The target is a putative thioredoxin from Nitrososphaeria. Its binding site is mostly loops, with a short stretch of helix and a little strand, and it mixes aromatic and aliphatic side chains with charged ones. All structures and binding effects here come from computation, not experiment.

Target sequence: MVDPVKGTVTKRTFTGKPLFIFFTTTWCTPCQIGAQNLAKYDDETGGSAFDVLIVFVDPREGDQQYVDWKGKYGRDDWYVAEGVGMATAYKVRYLDTKYVLDKDGKITWVDLNPLEYSKVKQVLARLV

Starting binder, a 90-residue minibinder: NKNKESAAEIRKRLAKWLRRTMKKMGLSENEEEKVEVLLDIADRLLDKGYSEIRIMQMFSSVLYGFMLNPNIKTEEEFRKLAEEVVRELQ

The binder lays helix 3 across the site, with helix 1 beside target W27 and helix 4 beside target Y94. Every replacement is in the binder, and each design is compared with the baseline, the best design so far.

If L63N and Y64F were the only differences from the baseline, would predicted binding stay the same? No, it would decrease. These helix 3 positions keep their partners, N63 against target W27 and F64 against target V57 and L95. Elsewhere, binder K24 leaves target W27 and binder R54 loses its hydrogen bond to target N113. Either replacement could be responsible.

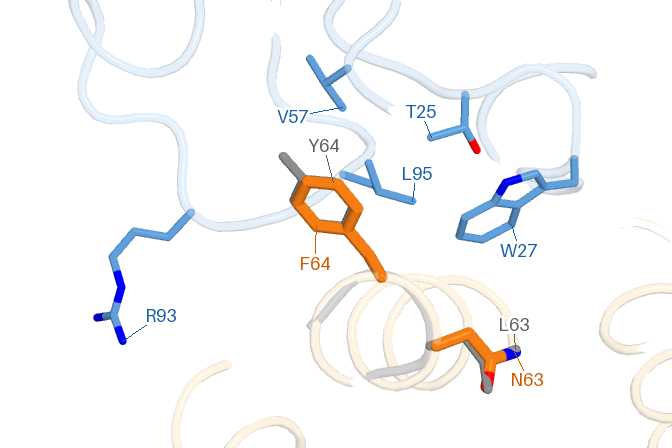
Y64F and L63N near target W27, V57 and L95, with old side chains gray, new ones orange and target residues blue. Dashes in these pictures mark polar contacts in a single prediction; some don't hold up in repeat predictions, and the text doesn't count them.

If the W17Y, K24D, M25E variant were made, would it lose grip on the target? No, its predicted grip stays about the same. In helix 1, Y17 still touches target T29 but lacks the tryptophan's hydrogen bond, and D24 lets go of target W27. E25 forms a salt bridge with target R60 but sits near the negative target D58, so gains and losses may cancel.

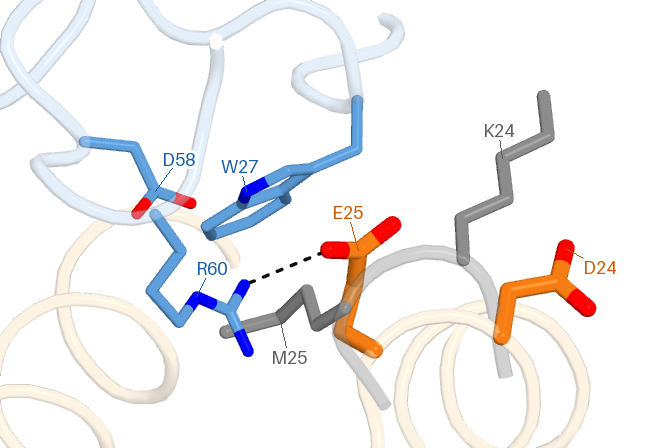
M25E and K24D with target W27, D58 and R60.

Can the W17E, M67D, E88Q variant out-bind the baseline? No, it is predicted to fall far short. E17 keeps the contacts with target T29. M67 lay against target D58 and R60, whereas D67 pairs with the arginine but faces a like charge in the aspartate. In helix 4, Q88 gives up the salt bridge to target R93 and only grazes target Y94.

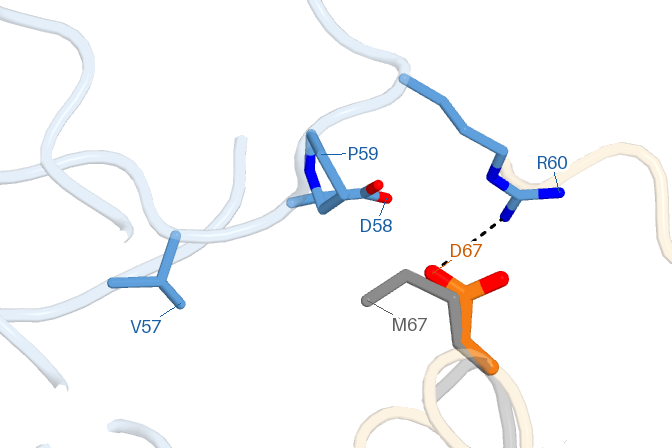
M67D beside target D58 and R60.

With I53T, S61A and Y64R as the only changes, would predicted binding hold steady? No, it would drop sharply. The smaller, polar T53 loses target I33, and A61 has no hydroxyl to bond with the backbone of target L95. R64 gains a backbone hydrogen bond to target V57, but puts a charge where an aromatic ring covered nonpolar side chains.

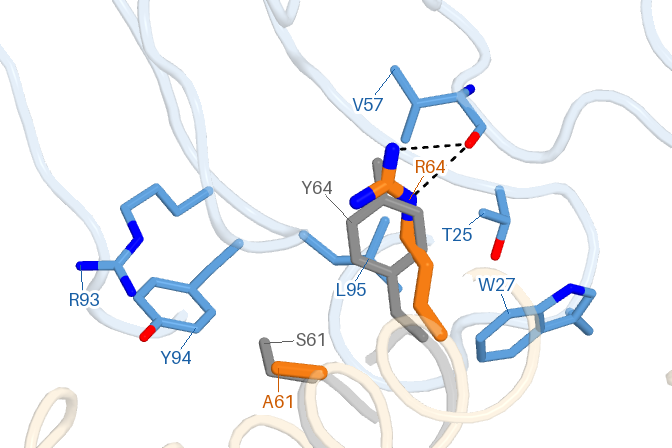
Y64R and S61A near target V57, Y94 and L95.

Would the M25A, M56Q, Q57S variant lose its grip? No, its modelled grip tightens, and it becomes the baseline. A25 keeps the methionine's contacts with target W27 and R60, while Q56 stays on target P30 but leaves T29. S57 trades a hydrogen bond to the backbone of target L112 for one to target D96. A short hydroxyl side chain may suit that spot, though the gain belongs to the replacements together.

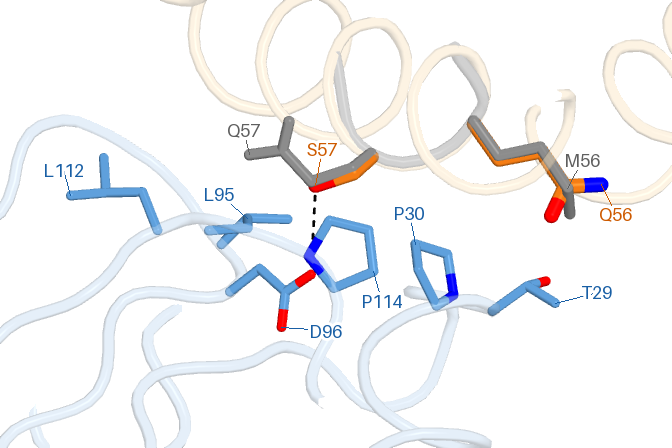
Q57S and M56Q near target P30, D96 and L112.

Can the R54K, M67L variant out-bind this baseline? Yes, it is predicted to, and both replacements carry forward. K54 stays on target P114 and restores the hydrogen bond to target N113 that R54 had lost in the previous design. L67 rests on target D58 and R60 as methionine did, perhaps helped by being less flexible.

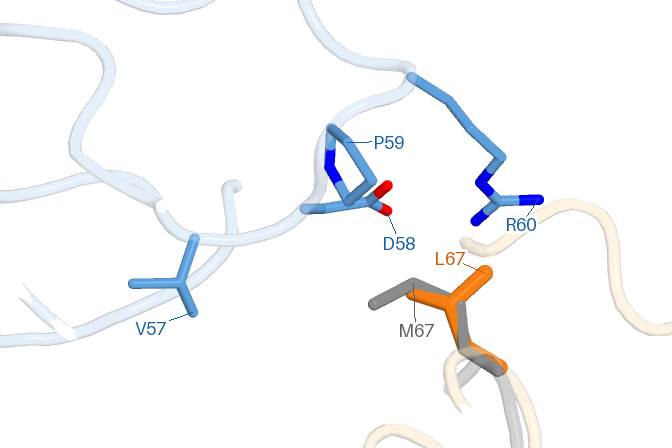
M67L beside target D58 and R60.

If only I53A, S60D and V85M were introduced, would computed binding be unchanged? No, it would fall steeply. A53 no longer reaches target P30 or I33, while M85 stays on target Y94. Binder S60 only brushed the target, but D60 presses against target W27 and C28 and hydrogen-bonds to the T29 backbone. Burying a charge there may cost more than that bond returns.

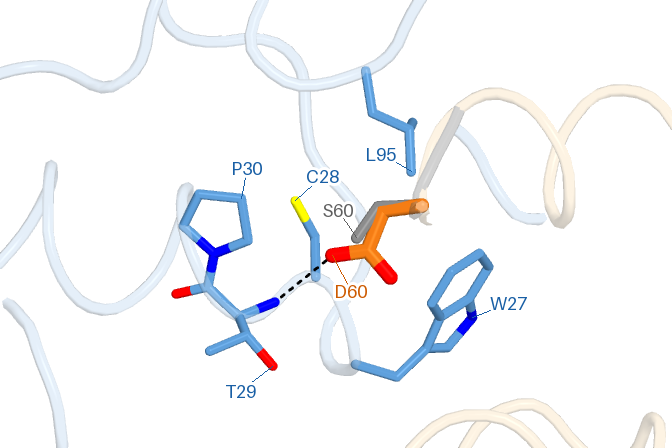
S60D near target W27, C28 and T29.

Would the S28E, G65Q variant hold the target less firmly? No, its predicted hold is about the same, so the baseline stands. Binder position 28, in a loop, makes no lasting contact either way. Unlike glycine, Q65 reaches target Y94 and bonds to the backbone of target R93, but binder L67 slips off target R60.

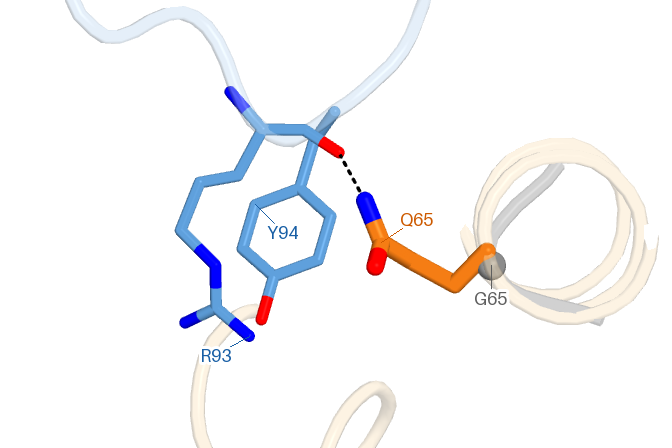
G65Q with target R93 and Y94.

Can the A25L, S60H, E88L variant beat the baseline? No, its predicted binding is far weaker. L25 keeps the alanine's contacts, and L88 touches target Y94 but loses the glutamate's polar bonds. H60 hydrogen-bonds to the backbone of target W27 and T29, while binder T21 and L63 lose target W27. As with D60, a larger side chain may crowd this stretch.

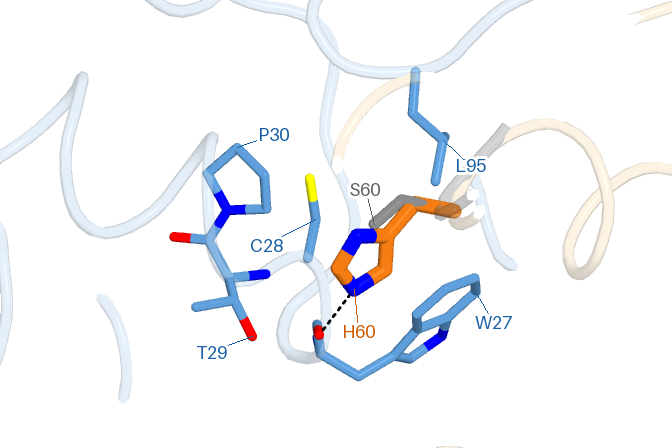
S60H against target W27, C28, T29 and P30.

If F66A, L67G and E84R were the only differences, would predicted binding stay the same? Yes, roughly. Binder position 66 has no stable target contact before or after. G67 exchanges side-chain packing for a backbone hydrogen bond to target R60, and R84 brings a like charge near target R93. Binder K24 and Y64 gain contact with target W27, which may compensate.

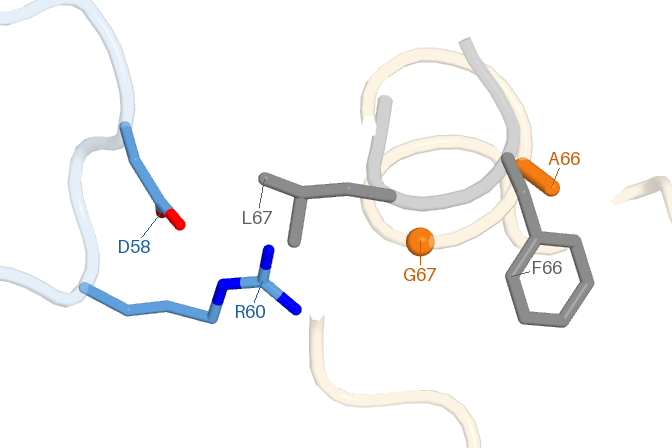
L67G and F66A with target D58 and R60.

Would the I53L, K54T, Q56M variant lose grip? No, its modelled grip is much the same. L53 loses target I33 but remains a bulky nonpolar partner for target P30 and P114. T54 drops the hydrogen bond to target N113, while M56 regains target T29.

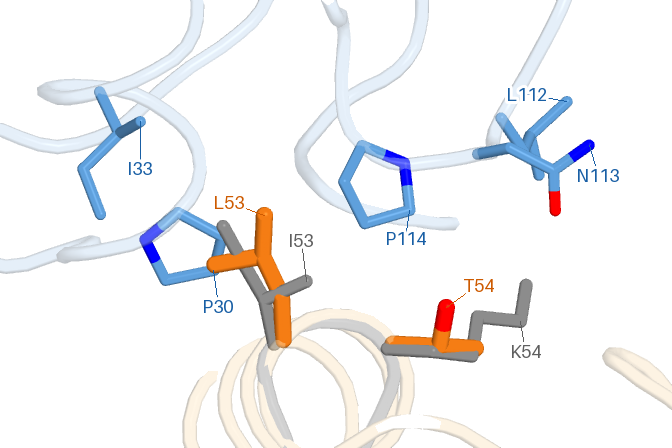
I53L and K54T near target P30, I33, N113 and P114.

Can the A25Y, Y64F variant out-bind the baseline? No, it is predicted to fall short. Y25 keeps target W27 and R60, and F64 keeps target V57, R93 and L95, so the contacts do not explain the loss. Both designs carrying Y64F fare worse, hinting that the hydroxyl matters, though neither changes it alone.

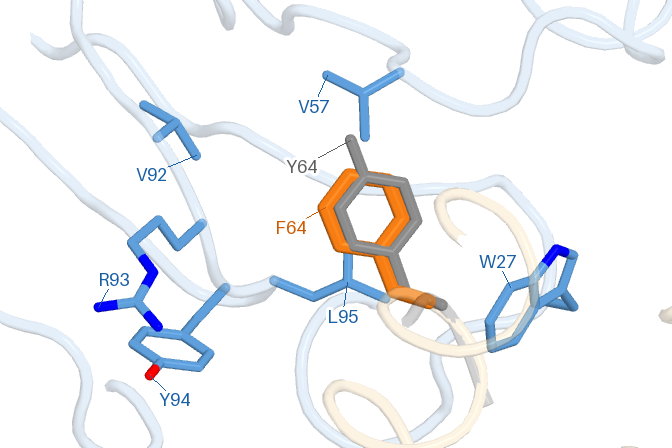
Y64F near target V57, R93 and L95.

With just K23R and I72V, would computed binding remain the same? Yes, approximately. Both are conservative replacements, in helix 1 and a loop, and neither position touches the target consistently before or after.

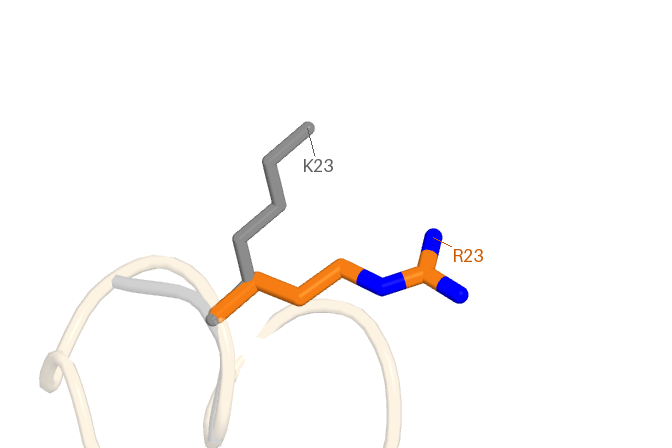
K23R, with no target residue close enough to be drawn.

Would the L27V, E88A variant loosen its grip? No, its predicted grip changes little. Binder loop residue V27 loses only a glancing contact with target R60. A88 still touches target Y94, without the hydrogen bond to it or the salt bridge to target R93. Those bonds appear dispensable, so their loss alone is unlikely to explain the designs carrying E88Q and E88L.

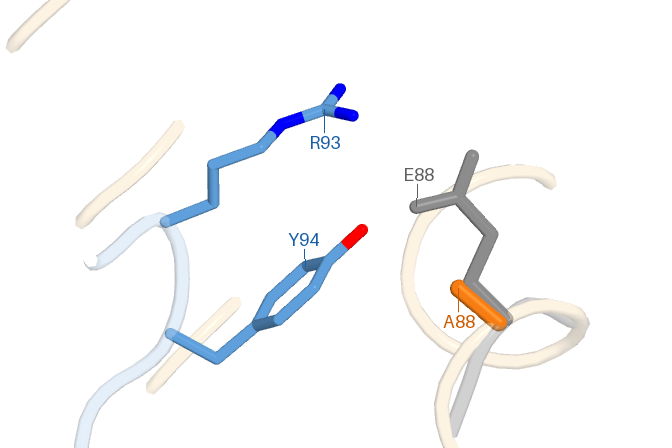
E88A with target R93 and Y94.

Can the A25V, L67V, E88D variant outdo the baseline? No, the prediction is about a tie. V25 keeps the alanine's contacts, and the shorter V67 holds target R60 but not D58. D88 preserves both the negative charge and the glutamate's bonds to target R93 and Y94.

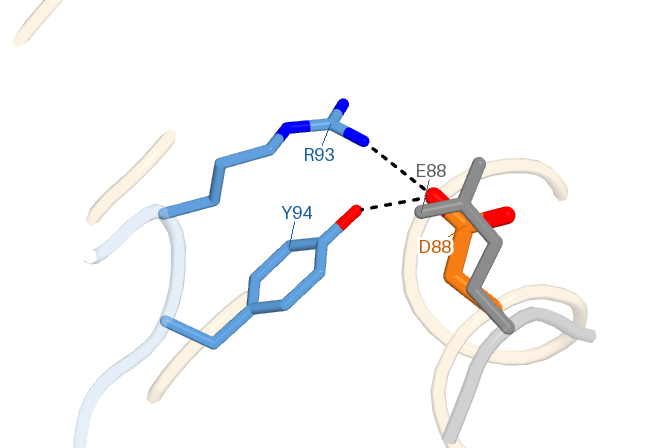
E88D with target R93 and Y94.

If K54Y, Y64R and L89F were the only differences, would predicted binding be preserved? No, it would decrease greatly. Y54 keeps target N113 and P114, and F89 keeps target Y94 and L112. R64 again bonds to the backbone of target V57, but loses the tyrosine's packing on target R93. A charge seems ill-suited to this patch, though the added bulk at binder positions 54 and 89 could contribute.

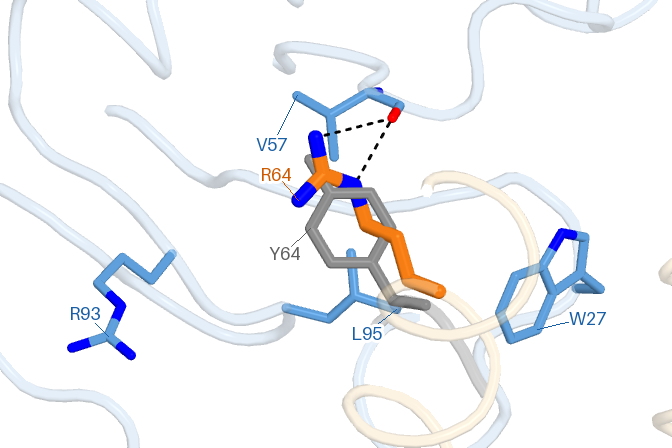
Y64R near target V57, R93 and L95.

Would the Q56V, L67K variant lose grip on the target? Yes, its predicted grip loosens. V56 stays on target P30, but binder I53 loses target I33 and binder K54 loses target P114. K67 mirrors the earlier D67, pairing with target D58 while facing a like charge in target R60. Either charge at this position seems to meet repulsion from one neighbor.

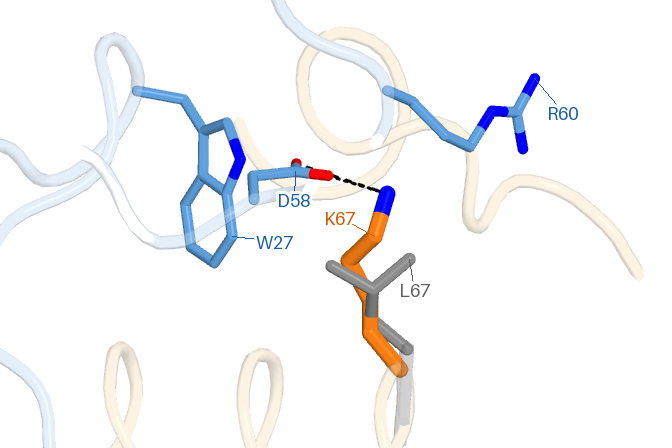
L67K beside target D58 and R60.

The best design overall carries M25A, R54K, M56Q, Q57S and M67L. It is predicted to bind far better than the start, with a confidently modelled interface.

Final sequence: NKNKESAAEIRKRLAKWLRRTMKKAGLSENEEEKVEVLLDIADRLLDKGYSEIKIQSMFSSVLYGFLLNPNIKTEEEFRKLAEEVVRELQ

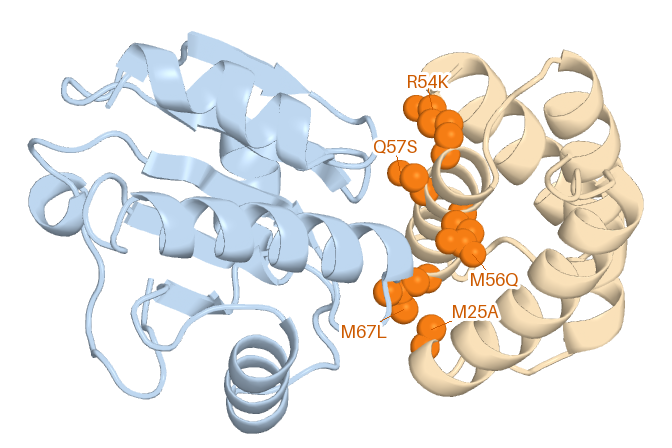
The final complex, with the target pale blue, the binder pale orange and side chains that differ from the start as orange spheres.

Since the replacements come in groups, advice on single positions is inference. The predictions favor an interface carried by binder helix 3: a bulky aliphatic residue at 53 against target P30 and P114, tyrosine at 64 over target V57 and L95, and an uncharged residue such as leucine at 67 beside target D58 and R60. Small hydroxyl side chains fit at binder 57 and 61, bonding to target D96 and the L95 backbone, with lysine at 54 reaching target N113 and glutamine at 56 on target P30.

On the flanks, binder W17 meets target T29, binder T21, A25 and L63 cover target W27, and binder V85, E88 and L89 surround target Y94, where the charge at 88 appears optional. The predictions disfavor shrinking binder position 53, enlarging the serine at 60, replacing the tyrosine at 64, or putting either charge at 67.